The difficulty with this site on arsenate reductase is that much of it consists of loops and long, flexible polar side chains. These groups are comfortable in water, so a binder has to repay the cost of displacing that water and holding them still. All the structures and binding effects described here are computed, not measured in a laboratory.

Target sequence: MRKFYYLSSCDTCQKIMKTLDLPKDVELIDIKQTNIDAKTLDWLKEKVGSYEGMFSKRAMKFRSQGLHEMNLTEADYRKYMLEEYTFLKRPFVIYDEHVWIGNAKKEVESAREFFAKNK

Starting minibinder, 73 residues: DPELQREEDRLYKAVLKLIAKYASKEEIDKIYDKADQDEDLTEDEHIRAEMAIMRRVMSYIENGIPLEDFFNQ

This is the structural model for those sequences.
């Protein structure tokens, strides 16, 4: 599986896509047009270790819907991410067994170094 | 600080409500997308960045500048 889940209307995601200079065999998926499916999210959860680890608590809807005041379970995080693309951390970079999640500088640099080695 | 957080949440929701009087649902969704912030930010930095985006949007509305111009930057 070689996929890049991103948000085309997010300036940060666009900058990361350019920084990574992804191989042509990586499929680009705009989560606003096609949200992540349950099968892929569940596969990622097994790699990451939790649904919460893939959930964006920085999403404006997390606060505006009052979710930040709730005690959410793993099942809740999974449900919200499947219902609403804004709750996904982005980007998700999948390259075979390798997964990078989110826009933290350390994570992005790790992905960039990997793809630079495999030019 | 919990009390500061609750006050900022109230202001944030009030500003969003005000923008919603002038912006279409599609434009509001784009504002949400623009407000998506770096994970490395502290909580205070995150709130300030979101409020800065909201203030810029309100400035476009108040000056009659099309929101399309804001989104195309």
């Amino acid at each position: 599986m070689r996929k890049f889940y991103y948000l085309s209307s997010c300036d940060t995601c666009q900058k990361i896509m350019k920084t990574l200079d992804l191989p042509k065999d990586v499929e680009l998926i705009d989560i606003k047009q096609t949200n992540i499916d349950a099968k892929t999210l569940d596969w990622l959860k097994e790699k990451v270790g939790s649904y919460e680890g893939m959930f964006s608590k920085r999403a404006m809807k997390f606060r505006s819907q009052g979710l930040h005041e709730m005690n959410l379970t793993e099942a809740d995080y999974r449900k919200y991410m499947l219902e609403e693309y804004t709750f996904l951390k982005r980007p998700f970079v999948i390259y075979d067994e390798h997964v990078w999640i989110g826009n933290a500088k350390k994570e992005v640099e790790s992905a960039r170094e990997f793809f630079a080695k495999n030019k | 600080d919990p009390e500061l957080q609750r006050e900022e949440d109230r202001l944030y929701k009030a500003v969003l409500k005000l923008i919603a009087k002038y912006a279409s649902k599609e434009e509001i969704d784009k504002i949400y997308d623009k407000a998506d912030q770096d994970e490395d930010l502290t909580e205070d930095e995150h709130i300030r960045a979101e409020m800065a985006i909201m203030r810029r949007v309100m400035s476009y509305i108040e000056n009659g500048i099309p929101l399309e111009d804001f989104f195309n930057q």

Target residues are always identified as such, and all others belong to the binder. Each variant is compared with the working design, meaning the best one so far.

## Variant 1: Asp38

This variant puts lysine in place of Asp38, reversing a charge in a binder loop. The starting design has no reliable docked position, so its contacts are unknown. In simulations of the complex, the variant is predicted to bind less favorably than the start. It has no reliable position either, so contacts cannot explain the drop.

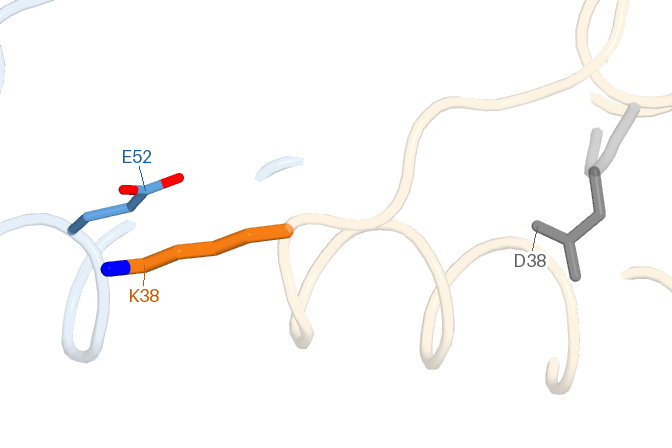
Lysine (orange) in place of Asp38 (gray), with target Glu52 (blue) and the old binder overlaid on the new pose. In every panel, a dashed line is a polar contact in that particular model; the description keeps to bonds found in a majority of the models.

## Variant 2: Tyr12 and Asp40

Aspartate goes in place of Tyr12 in helix 1, and isoleucine in place of Asp40 in the loop. Neither old residue has known partners. The predicted effect on binding is unfavorable. Docking stays uncertain, and neither mutation can be singled out.

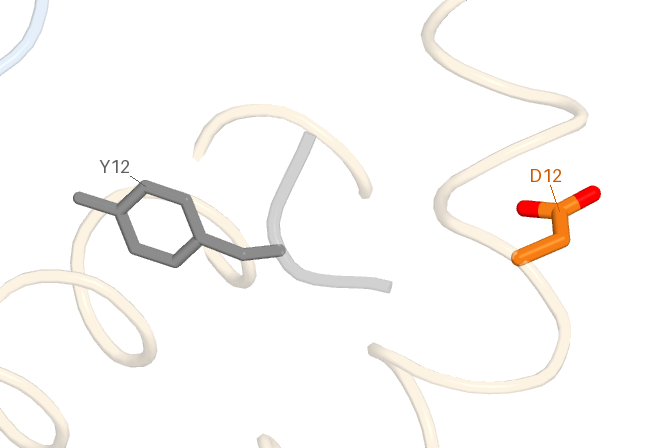
Aspartate in place of Tyr12, with the old binder overlaid on the new pose and no target residue close enough to draw.

## Variant 3: Asp36 and Gln37

The loop takes asparagine in place of Asp36 and arginine in place of Gln37, again with no established contacts. With this pair, predicted binding weakens. The added positive charge may suit a basic surface poorly, but there is no trustworthy structure to check that against.

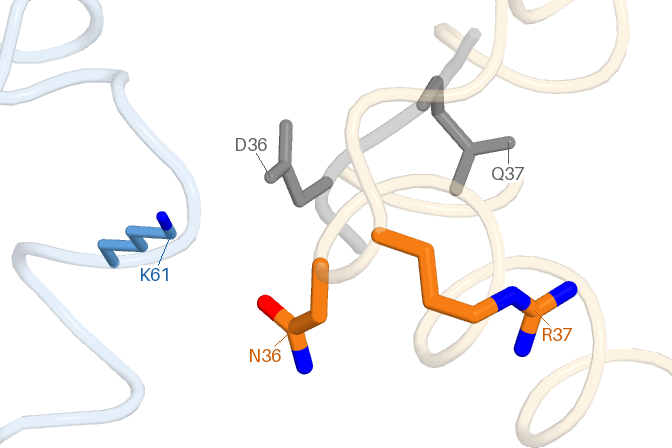
Asparagine in place of Asp36 and arginine in place of Gln37, with target Lys61 and the old binder overlaid on the new pose.

## Variant 4: Glu39

Tryptophan in place of Glu39 trades a loop acid, whose partners are unresolved, for a bulky aromatic. Modelled affinity is compromised. The complex remains too uncertain to show why.

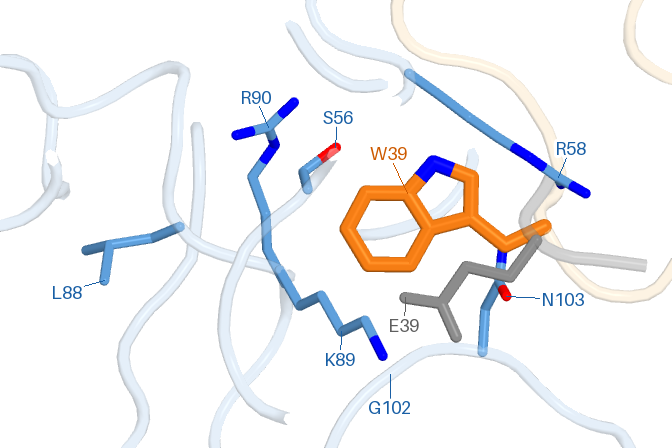
Tryptophan in place of Glu39, with target residues including Arg58, Lys89, Arg90 and Asn103.

## Variant 5: Asp9

Glutamate in place of Asp9 lengthens a helix 1 acid that has no assignable contacts. The prediction amounts to a setback, with no dependable pose to explain it. The start remains the working design.

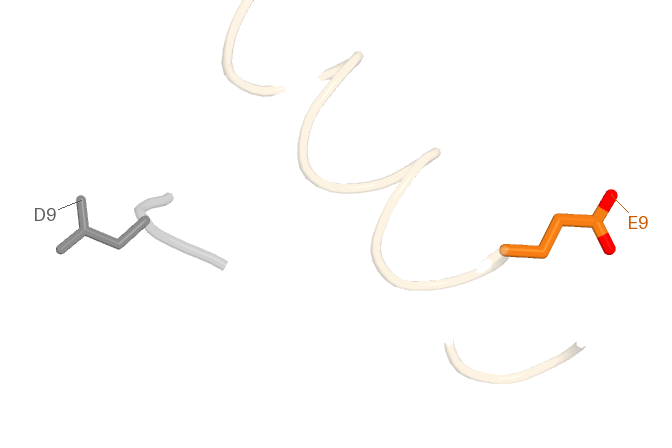
Glutamate in place of Asp9, with the old binder overlaid on the new pose and no target residue within drawing range.

## Variant 6: Tyr12 and Asp36

Here methionine goes in place of Tyr12 and proline in place of Asp36, both at positions without defined partners. This variant is predicted to bind far more favorably than the start and becomes the working design.

The binder now docks convincingly. Met12 rests against target Met60 and Ser64, while Pro36 only grazes target Arg58. A flexible, nonpolar methionine plausibly fits this patch better than a broad tyrosine ring or a charged aspartate. Proline restricts the backbone and may help shape the loop. The mutations arrive together, so neither can take sole credit.

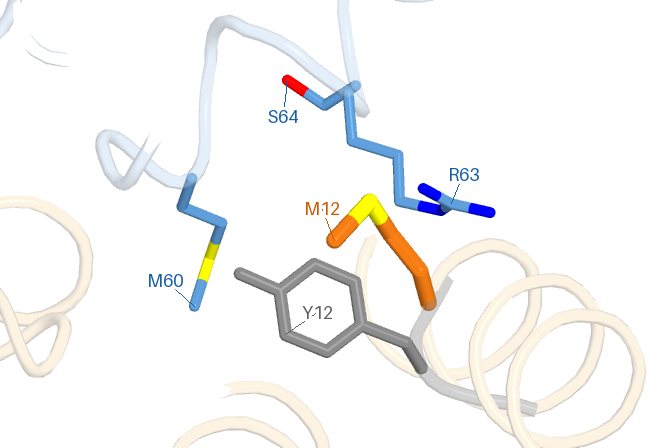
Methionine in place of Tyr12, with target Met60, Arg63 and Ser64.

## Variant 7: Glu8

Helix 1 gets alanine in place of Glu8, which lies against target Arg63 and forms a salt bridge with it. The computed effect on binding is favorable, and Ala8 joins Met12 and Pro36 in the working design.

Alanine still touches target Arg63. Elsewhere, Gln5 gains a hydrogen bond to that arginine, and Tyr32 now nestles against target Ser64 and hydrogen bonds to it. The small, helix-friendly residue may let its neighbors settle into place, outweighing the lost salt bridge.

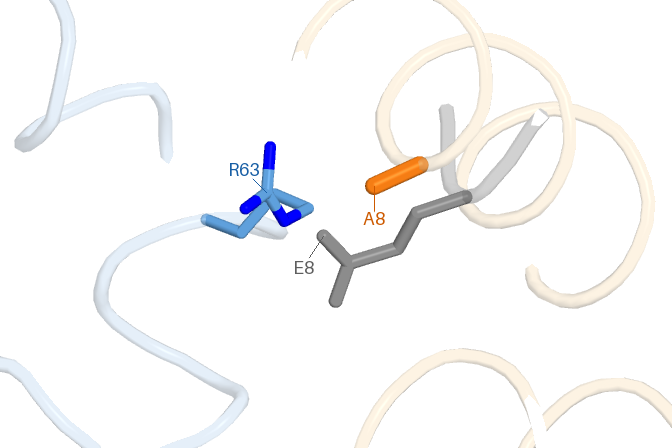
Alanine in place of Glu8, with target Arg63.

## Variant 8: Asp38

Next is asparagine in place of Asp38, whose backbone hydrogen bonds to target Arg58. With this mutation, predicted binding holds steady, and the working design keeps aspartate. The backbone bond survives, although His46 loses its hydrogen bond to the backbone of target Arg58. A negative charge at position 38 appears dispensable.

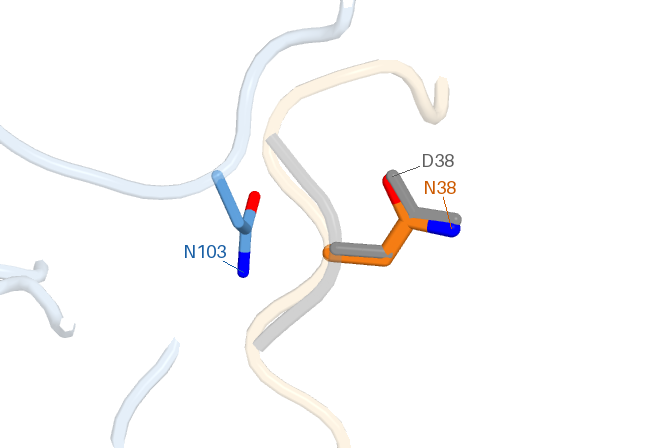
Asparagine in place of Asp38, with target Asn103.

## Variant 9: Asp38

Glutamate in place of Asp38 keeps the charge and adds reach at the same backbone contact with target Arg58. Modelled affinity is essentially unaltered, so the mutation is not kept. Glu38 retains that bond and adds one to target Thr12, which may barely repay the cost of ordering a longer side chain.

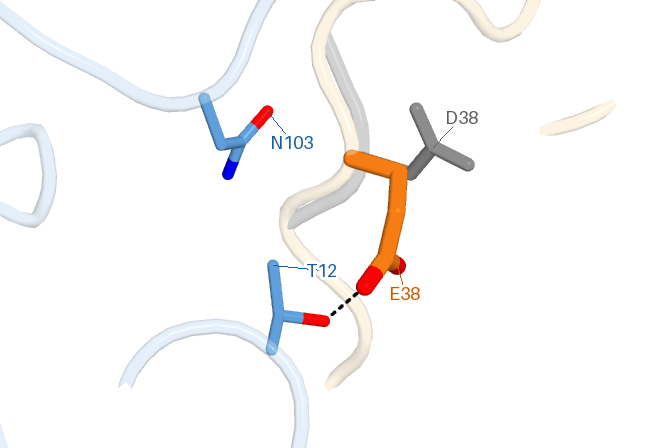
Glutamate in place of Asp38, with target Thr12 and Asn103.

## Variant 10: Gln5

Phenylalanine goes in place of Gln5, a helix 1 residue that hydrogen bonds to target Arg63. The prediction amounts to a neutral change, and Gln5 stays. The ring only brushes that arginine, and Glu50 loses contact with target Met60. The glutamine's bond probably contributes little by itself.

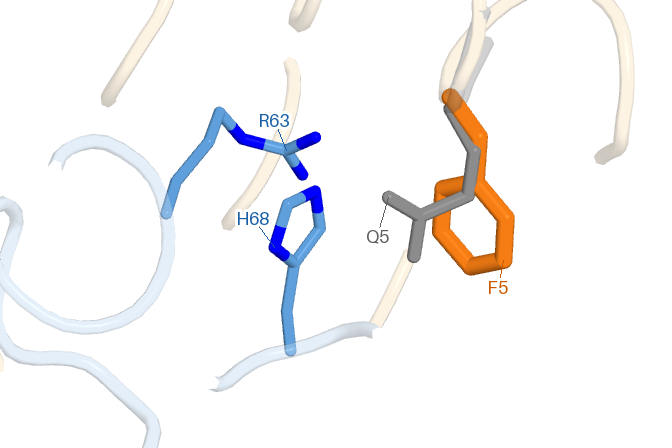
Phenylalanine in place of Gln5, with target Arg63 and His68.

## Variant 11: Glu43

Helix 3 takes asparagine in place of Glu43, which makes glancing contact with target Arg58. The variant is expected from simulations to bind about as favorably as the working design, which is retained. Asparagine's contact is just as marginal, suggesting a position at the rim of the interface.

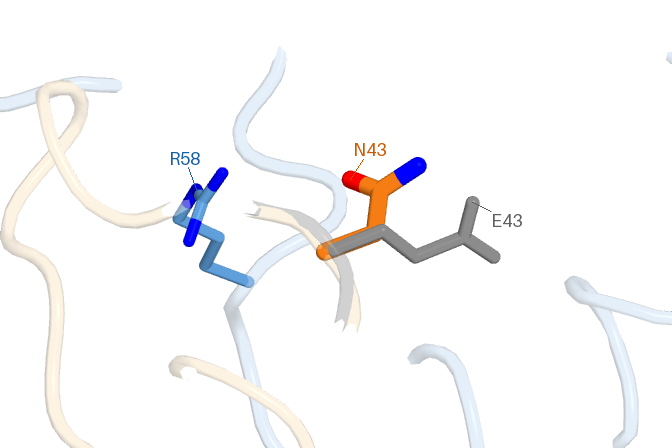
Asparagine in place of Glu43, with target Arg58.

## Variant 12: Gln37 and Glu50

This variant has tyrosine in place of Gln37 and glutamine in place of Glu50. In the loop, Gln37 hydrogen bonds to target Ser56, lies against target Arg58 and Arg90, and bonds through its backbone to target Asn103. In helix 3, Glu50 touches target Met60 and Arg63, forming a salt bridge with the latter. The predicted effect is unfavorable, and both mutations are dropped.

Tyr37 keeps the arginine contacts and backbone bond, adds packing against target Lys89 and Asn103, and hydrogen bonds to the backbone of target Arg90. However, the bond to target Ser56 disappears. Gln50 still touches target Met60 but offers target Arg63 only a hydrogen bond, and Tyr32 loses its packing against target Ser64. The extra contact probably fails to replace well-matched polar interactions, though either mutation could be responsible.

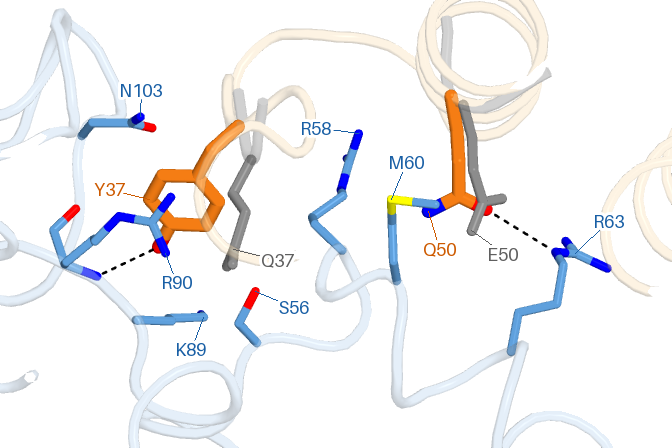
Tyrosine in place of Gln37 and glutamine in place of Glu50, with target residues including Ser56, Arg58, Met60, Arg63 and Arg90.

## Variant 13: Gln5 and Glu39

Glutamate goes in place of Gln5, the hydrogen-bond partner of target Arg63, and aspartate in place of Glu39. Glu39 lies against target Lys89, Gly102, Asn103 and Ala104, with a salt bridge to the lysine and backbone-mediated hydrogen bonds to the asparagine. With this pair, computed binding holds steady, and neither is adopted.

Glu5 forms a salt bridge with target Arg63. The shorter Asp39 keeps the hydrogen bonds but no longer reaches target Lys89 or Gly102. Asp33, Asp40 and Glu50 also lose packing against target Lys32, Lys105 and Arg63, respectively. The gains and losses may cancel, or each may be small.

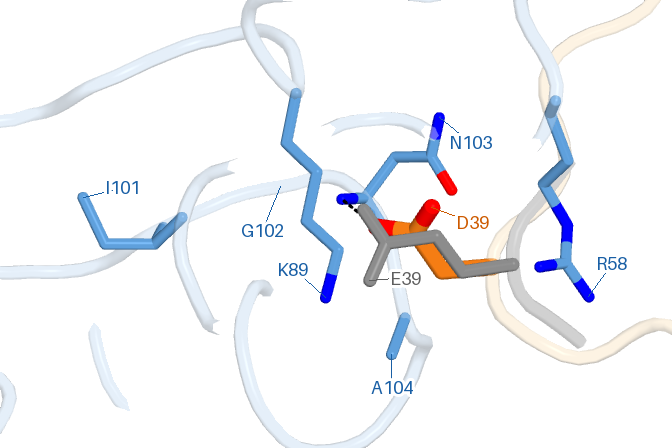
Aspartate in place of Glu39, with target residues including Lys89, Gly102, Asn103 and Ala104.

## Variant 14: Asp40

The loop gets glutamate in place of Asp40, which touches target Ala104 and Lys105 and hydrogen bonds to that lysine's backbone. Predicted affinity is about the same, so Asp40 stays. Glu40 keeps the lysine contacts but leaves target Ala104, and Asp33 loses packing against target Lys32. Either acid seems able to supply the hydrogen bond.

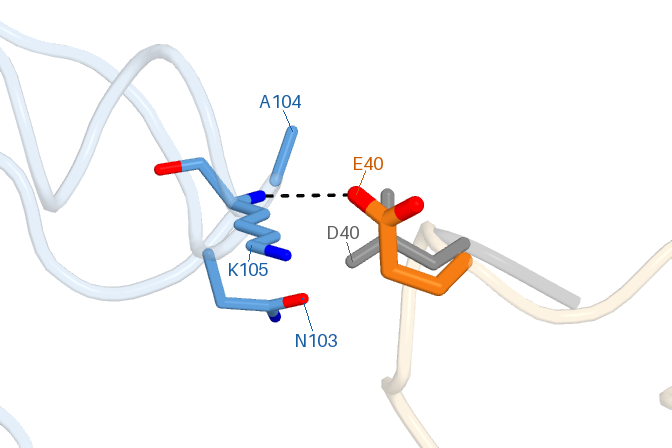
Glutamate in place of Asp40, with target Asn103, Ala104 and Lys105.

## Variant 15: Leu41 and Ile53

Glutamate goes in place of Leu41 in the loop, and asparagine in place of Ile53 in helix 3. Leu41 bonds through its backbone to target Arg58, while Ile53 scarcely reaches target Met60. Overall, the modelled change is neutral and is not carried forward.

Glu41 preserves the backbone bond, and Asn53 has no lasting target contact. Asp33 and Lys34 gain hydrogen bonds to target Ser9, Gln37 switches its side-chain bond from target Ser56 to target Asn103, and Tyr32 lets go of target Ser64. This looks like a roughly even exchange.

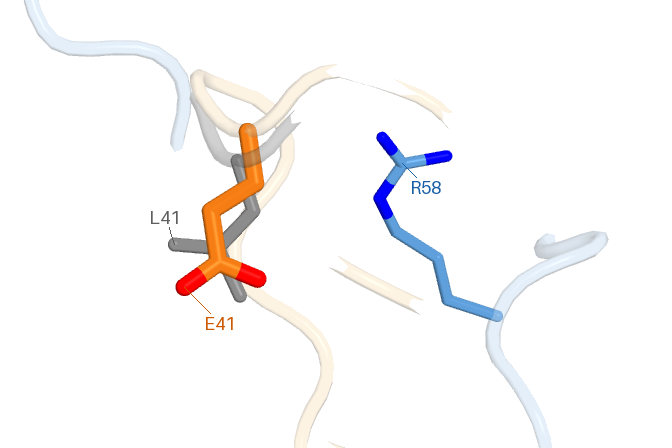
Glutamate in place of Leu41, with target Arg58.

## Variant 16: Glu43

Glutamine in place of Glu43 removes the charge from a residue that just skims target Arg58. In simulations, the variant is predicted to bind about as favorably as the working design and is not kept. Gln43 makes no persistent target contact, which again points to a peripheral position.

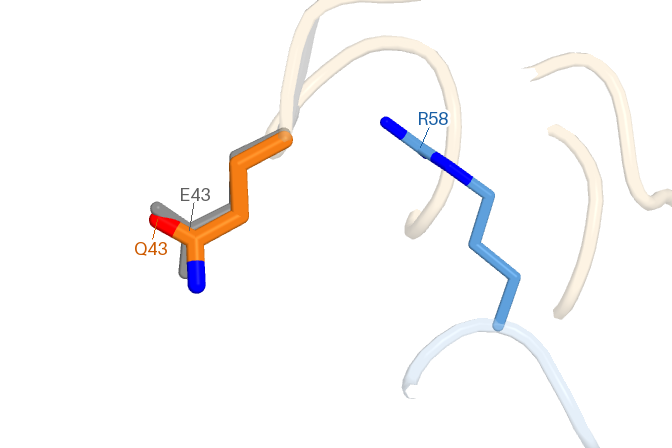
Glutamine in place of Glu43, with target Arg58.

## Variant 17: Glu39

Arginine goes in place of Glu39, the acid that pairs with target Lys89 and lies along target Gly102 to Ala104. The predicted effect is strongly unfavorable, and Glu39 stays. The binder no longer docks reliably. A likely reason is that a large cation faces repulsion from the lysine and cannot accept hydrogen bonds as glutamate and aspartate do.

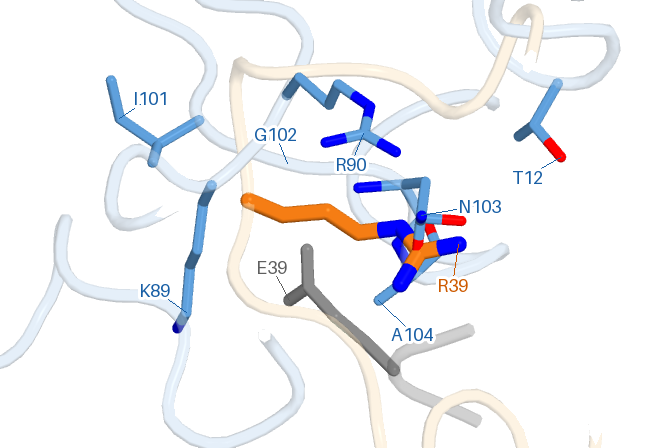
Arginine in place of Glu39, overlaid on the earlier design's pose, with target residues including Lys89, Arg90 and Asn103.

## What the predictions favor

The best design overall is variant 7, with alanine in place of Glu8, methionine in place of Tyr12 and proline in place of Asp36. It is predicted to bind far better than the start, through a confidently modelled interface.

Final sequence: DPELQREADRLMKAVLKLIAKYASKEEIDKIYDKAPQDEDLTEDEHIRAEMAIMRRVMSYIENGIPLEDFFNQ

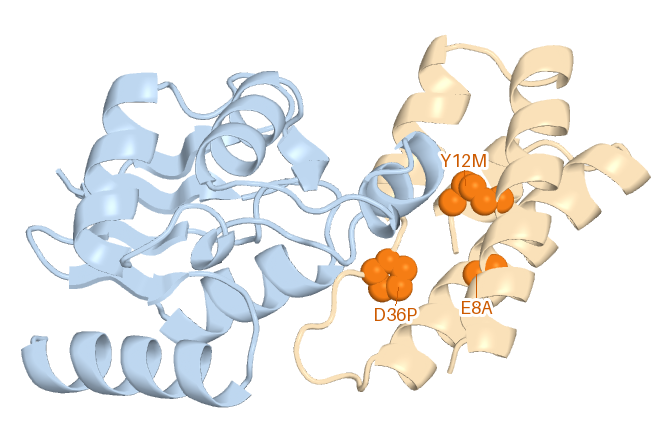
The whole final complex, with the target pale blue, the binder pale orange and side chains that differ from the start as orange spheres.

Against the target helix carrying Met60, Arg63 and Ser64, the predictions favor a small residue at binder position 8 and flexible, nonpolar Met12, whose benefit is seen only together with Pro36. Leu16, Ile31, Tyr32 and Ala35 complete the packing, while the acids Asp9 and Glu50 pair with target Arg63.

Against the target's loops, they favor hydrogen bonding and well-placed acids. Position 39 is best kept acidic near target Lys89 and Asn103, and Asp33 pairs with target Lys32. Positions 38 and 41 hold target Arg58 through their backbones and tolerate some side-chain variation, as do positions 5, 40, 43 and 53.

Above all, the predictions argue against arginine at position 39. They also disfavor combining an aromatic at position 37 with loss of the acid at position 50. Extra contacts alone are a poor guide here: a new hydrogen bond can leave predicted binding unchanged, while trading a salt bridge for a smaller side chain can improve it.